# Minibinder variants against a Mumia 2'-5' RNA ligase superfamily protein

Target, a 2'-5' RNA ligase superfamily protein from Mumia: MRCCLVAFVEPAPEEFGRDAWPLHVTWVPPFDVPAEPDLGHVLTAHAAIGTEVVGEAWFGARHDVRVAELARTEAIDALHRGLLAVLADQGVDVLGMRHVRDEFRPHVSAQGERVLAVGAPVHLEDVALVDMRPDGDPSRRRVLRTWPLG

Starting minibinder: MVDVKLIAKKISKDGKSVTLELEVDGVVYDAWFPLEEKYKDGVEFDAFPYYGDAKPDYILKTDKNGIVSVYDQKAKSKEAVGTFDIDEVLAKQ

All structures and outcomes here are computed predictions, and none has been tested experimentally.

## E37K/E44D/F45I

E37K/E44D/F45I is predicted to bind far worse than the starting design, which remains the baseline. In that design, binder loop residue E37 forms a salt bridge with target R133. On the binder's fourth strand, E44 pairs with target R18 and F45 rests against target R133.

The variant cannot be placed reliably on the target, so any explanation is an inference from the old contacts. Lysine would put a positive charge beside an arginine, aspartate shortens the acid's reach, and isoleucine removes a flat ring.

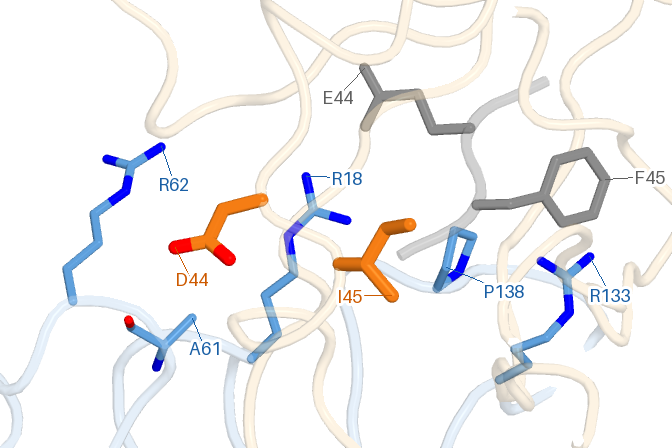
E44D and F45I laid onto the earlier pose, with old side chains in gray, new ones in orange and target R18, A61, R62, R133 and P138 in blue. In every panel, a dashed line is a polar contact in that particular model; only those that persist from model to model count as bonds in the text.

## D30L/E37N

D30L/E37N is predicted to impair binding severely and is dropped. Binder D30, on the third strand, forms a salt bridge with target R98, as E37 does with target R133. Neither leucine nor asparagine carries a charge, and the model finds no convincing way to dock the variant. Losing these charge pairs is a plausible cause, though their individual costs are unknown.

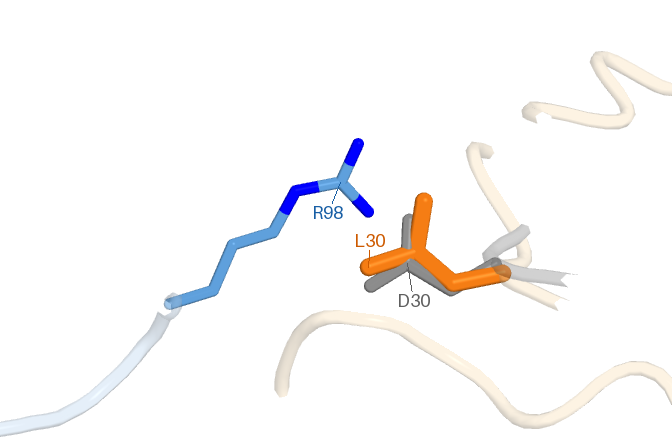
D30L laid onto the earlier pose, beside target R98.

## T19V/Y50L

T19V/Y50L is predicted to bind worse, so the baseline stays. Binder T19, on the second strand, only grazes target R2, while Y50 sits in a loop and lies against target H99. Valine keeps threonine's shape without its hydroxyl, and leucine gives up tyrosine's ring. The new contacts are uncertain, but leucine may be a poorer partner for the flat histidine side chain.

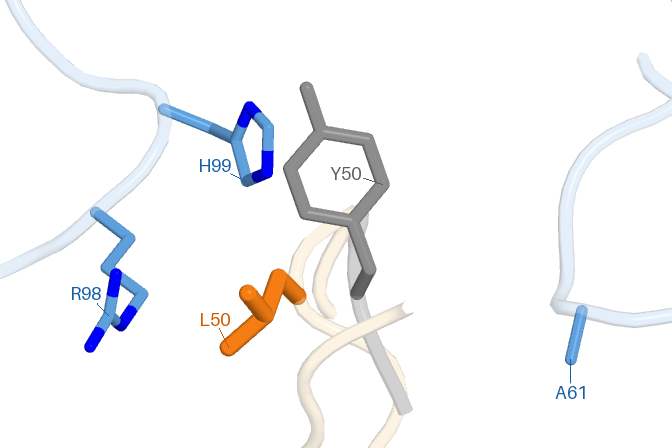
Y50L with target A61, R98 and H99.

## A54N/K55A/K74D

A large loss of binding is predicted for A54N/K55A/K74D, which is set aside. All these binder positions are in loops: A54 touches target W21, K55 lies against target D19, and K74 forms a salt bridge with target D64.

No dependable complex emerges for the variant. K74D would bring like charges together, and K55A removes a positive charge near another acid, so electrostatics may explain the loss. The effect of asparagine at 54 cannot be separated from these.

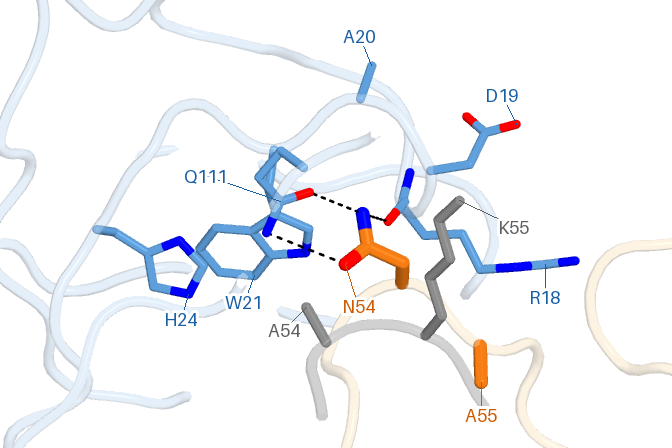
A54N and K55A with target R18, D19, A20, W21, H24 and Q111.

## S17H/F45Q

S17H/F45Q is also predicted to bind much worse, leaving the starting design as the baseline. Binder S17, on the second strand, hydrogen-bonds to target D32, and F45 lies against target R133. The variant's position on the target is unresolved. Histidine may be too bulky to reproduce the serine's bond, and glutamine offers the arginine no aromatic face.

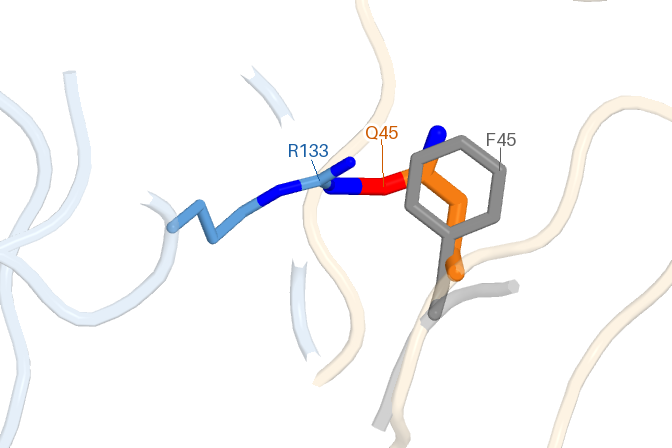
F45Q beside target R133.

## D46E/G52I/A54T

D46E/G52I/A54T is predicted to improve binding and becomes the baseline. On the binder's fourth strand, E46 keeps the aspartate's salt bridges with target R18 and R141, and the longer side chain also reaches target P138. In the following loop, G52 has no consistent target contact, whereas I52 nestles against target F59 and V65. T54 retains the contact with target W21 and adds target H24. Binder P49, itself unchanged, now meets target G60.

The gain probably comes from covering more surface while preserving the charge pairs. Isoleucine suits the nonpolar F59 and V65, but no single change can take the credit.

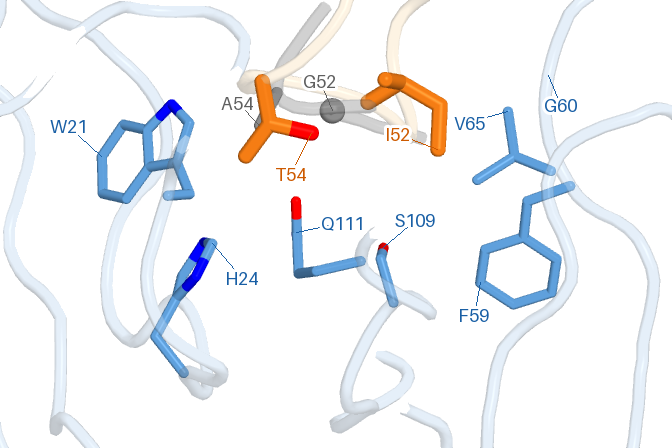
A54T and G52I with target W21, H24, F59, G60, V65, S109 and Q111.

## V27N/F45Y

V27N/F45Y is predicted to bind better still, and both changes are carried forward. Binder position 27, on the third strand, touches target A61 as either valine or asparagine. Y45 lies against target R133 just as F45 does. Because the partners are the same, the contacts do not explain the gain. Tyrosine does keep the ring that isoleucine and glutamine lack, consistent with a preference for an aromatic side chain beside this arginine.

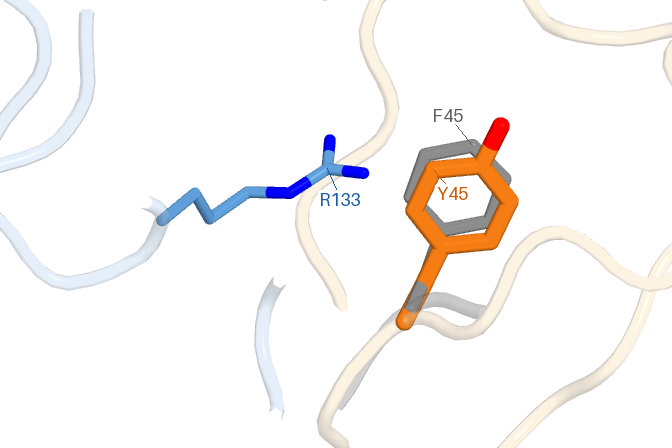
F45Y beside target R133.

## D14Y/W32Q

D14Y/W32Q is predicted to impair binding and is not kept. Binder loop residue D14 only brushes target P34, while Y14 settles against target P34 and G91 and hydrogen-bonds to the backbone of target Q90. On the binder's third strand, W32 covers target R2, D32 and R133 and hydrogen-bonds to that aspartate. Q32 still touches target R2 and D32, but loses the hydrogen bond and the contact with R133.

Elsewhere, binder E37 loses its salt bridge with target R133, and binder I52 leaves target F59 and V65. The binder's E44 backbone gains a hydrogen bond to target R133, and its Y58 and K74 lean against target R62. The losses appear to outweigh the gains, perhaps because the broad tryptophan ring helps seat the whole binder.

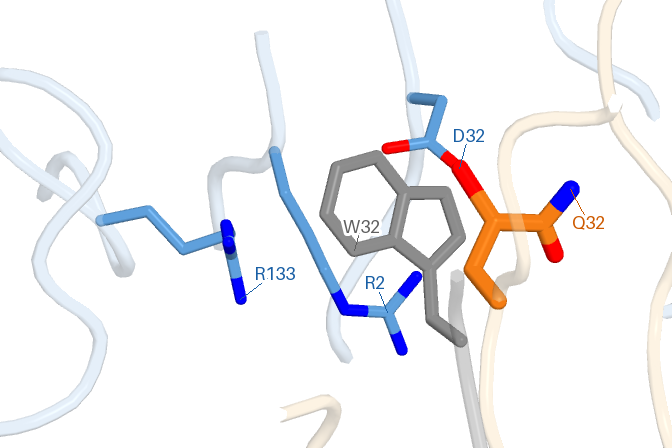
W32Q with target R2, D32 and R133.

## E21I/Y45E/I52W

E21I/Y45E/I52W is predicted to bind far worse than the baseline and is discarded. Binder E21, on the second strand, lies along target R98 and forms a salt bridge with it. Y45 rests on target R133, and I52 on target F59 and V65.

The model cannot settle on a placement for this variant. Isoleucine removes the charge at 21, and tryptophan may be too large at 52. Glutamate at 45 could in principle pair with R133, but it gives up the ring and does not rescue this combination.

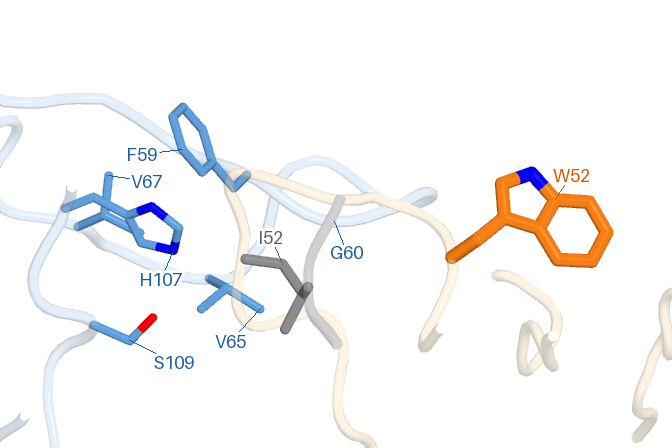
I52W laid onto the earlier pose, among target F59, G60, V65, V67, H107 and S109.

## E21A/E44F

Predicted binding is much worse with E21A/E44F, so the baseline is unchanged. These changes remove the binder acids that pair with target R98 and R18, respectively, and leave the docking uncertain. Alanine has neither the charge nor the length to replace E21 along its arginine. Phenylalanine at 44 adds bulk where a flexible polar side chain sits, which may also contribute.

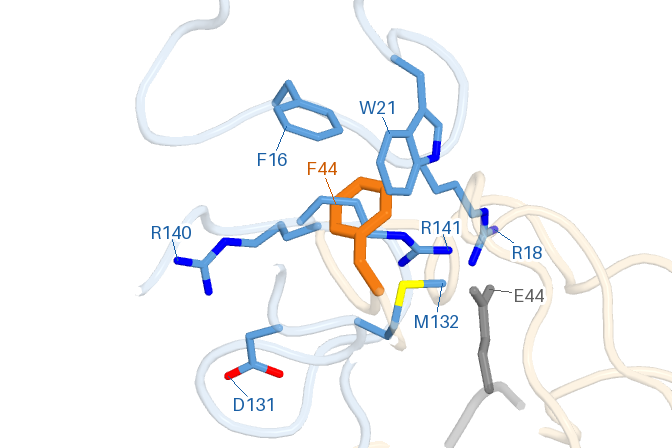
E44F laid onto the earlier pose, with target F16, R18, W21, D131, M132, R140 and R141.

## W32R/Y50K

W32R/Y50K is predicted to impair binding heavily and is dropped. In the baseline, binder W32 spans target R2, D32 and R133, while binder Y50 lies against target R98 and H99 and hydrogen-bonds to R98. Each change replaces an aromatic ring with a positive charge near a target arginine. No trustworthy complex results, and both lost surface contact and repulsion are plausible reasons.

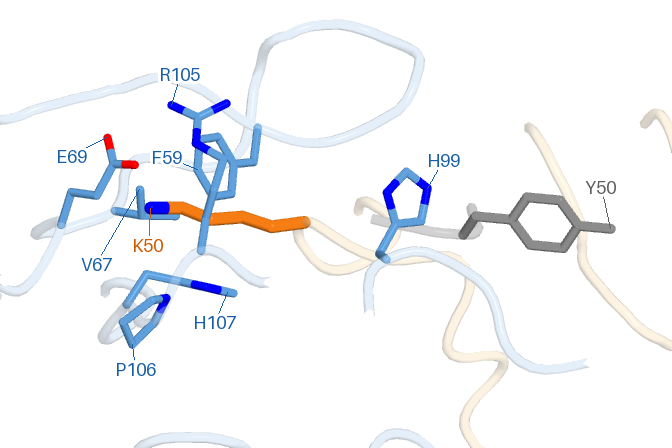
Y50K laid onto the earlier pose, with target F59, V67, E69, H99, R105, P106 and H107.

## E21D/E37R

E21D/E37R is predicted to bind far worse, and the baseline holds. Aspartate keeps the charge of binder E21 but may be too short to engage target R98 in the same way. Arginine at binder position 37 would face target R133 with a like charge. With the variant's placement in doubt, it is unclear whether the shortening would be harmful without the charge reversal.

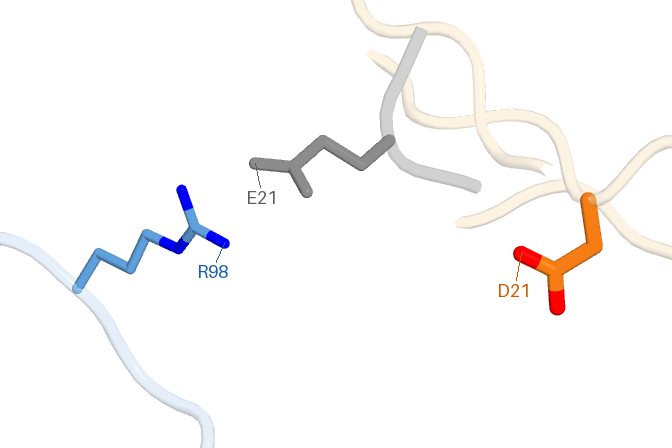
E21D laid onto the earlier pose, beside target R98.

## S12R/W32E

A steep decline in binding is predicted for S12R/W32E, which is not carried forward. Binder loop residue S12 makes only slight contact with target D32, whereas binder W32 bonds to it and covers target R2 and R133. The variant yields no reliable binding arrangement. Glutamate might attract those arginines, but it would also sit near the target's aspartate. As with glutamine and arginine at 32, the missing ring is a likely factor.

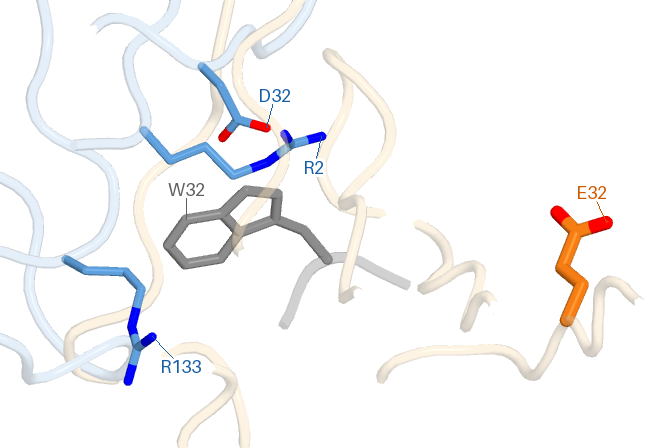
W32E laid onto the earlier pose, with target R2, D32 and R133.

## V43S/T54P

V43S/T54P is predicted to bind much worse and is set aside. Binder V43, on the fourth strand, just skims target R133. Binder T54 lies against target W21, bonds to it through the backbone and also hydrogen-bonds to target H24. Proline has no hydroxyl or backbone NH and restricts the loop's shape, so it could disrupt this arrangement. The variant's own contacts are unresolved, and serine at 43 may share the blame.

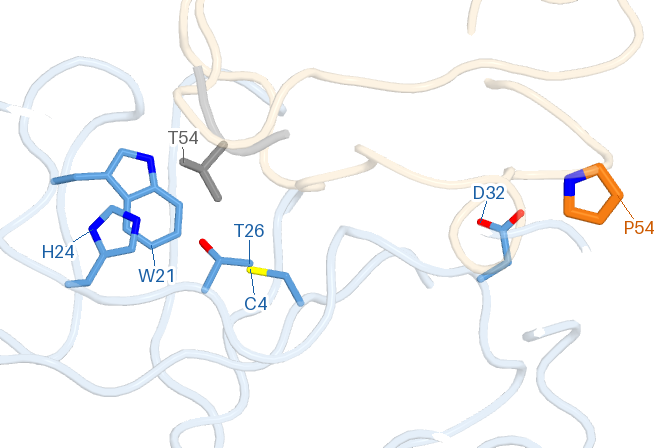
T54P laid onto the earlier pose, with target C4, W21, H24, T26 and D32.

## E46Q/I52Q

E46Q/I52Q is predicted to impair binding greatly, so the baseline stays. Glutamine matches the length of binder E46 but cannot form its salt bridges with target R18 and R141. At binder position 52, it brings a polar amide to the nonpolar target residues F59 and V65. The model gives no clear placement, and either mismatch could be responsible.

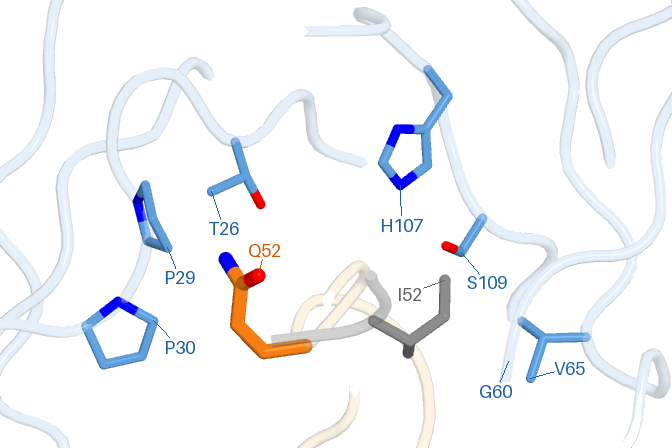
I52Q laid onto the earlier pose, with target T26, P29, P30, G60, V65, H107 and S109.

## K13A/T54E

K13A/T54E is predicted to bind better and becomes the baseline. Binder loop residue K13 only grazes target G91, V92 and D93, and A13 has no lasting contact. Binder E54 lies against target W21 and H24 and hydrogen-bonds to target S109, in place of threonine's bonds to W21 and H24. Its longer reach may help, although the changes are not tested separately.

Binder K74 also gains contact with target R62. Binder E44 trades its salt bridge with target R18 for a backbone hydrogen bond to target R133, suggesting that this bridge is dispensable.

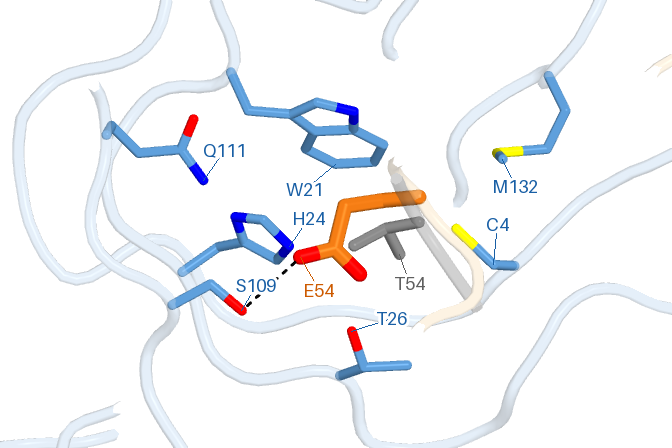
T54E with target C4, W21, H24, T26, S109, Q111 and M132.

## The resulting design

The best design carries K13A/V27N/F45Y/D46E/G52I/A54E, with position 54 reached by way of threonine. It is predicted to bind far better than the starting design, and its interface is modelled with confidence.

Final minibinder: MVDVKLIAKKISADGKSVTLELEVDGNVYDAWFPLEEKYKDGVEYEAFPYYIDEKPDYILKTDKNGIVSVYDQKAKSKEAVGTFDIDEVLAKQ

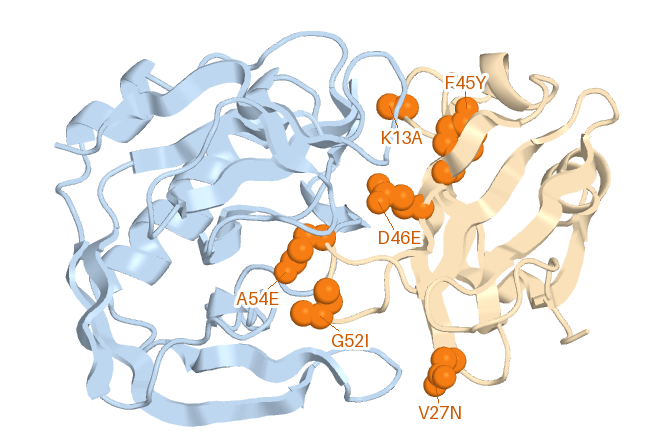
The final complex, with the target in pale blue, the binder in pale orange and side chains that differ from the start as orange spheres.

## What this target wants from a binder

The predictions favor acids facing the target's arginines: binder E21 and D30 at R98, E46 at R18 and R141, and D57 and D72 at R62. Binder lysines serve where the target is acidic, with K10 at D93 and K74 at D64.

They also favor aromatic rings at binder positions 32, 45 and 50. W32 covers target R2, D32 and R133, Y45 adjoins R133, and Y50 lies against R98 and H99. Further along the binder loop, Y51 meets target F59 and H99, and a medium-sized hydrophobic residue such as I52 suits target F59 and V65. At 54, the favored glutamate contacts target W21 and H24 while reaching S109.

The predictions argue against removing those rings, neutralizing the acids at 21, 30 or 46, and placing like charges opposite each other. Positive side chains at 37, tryptophan or glutamine at 52 and proline at 54 also appear only in variants with poorer predicted binding. Every variant combines changes, so these preferences are inferred from patterns and are not established for any single position.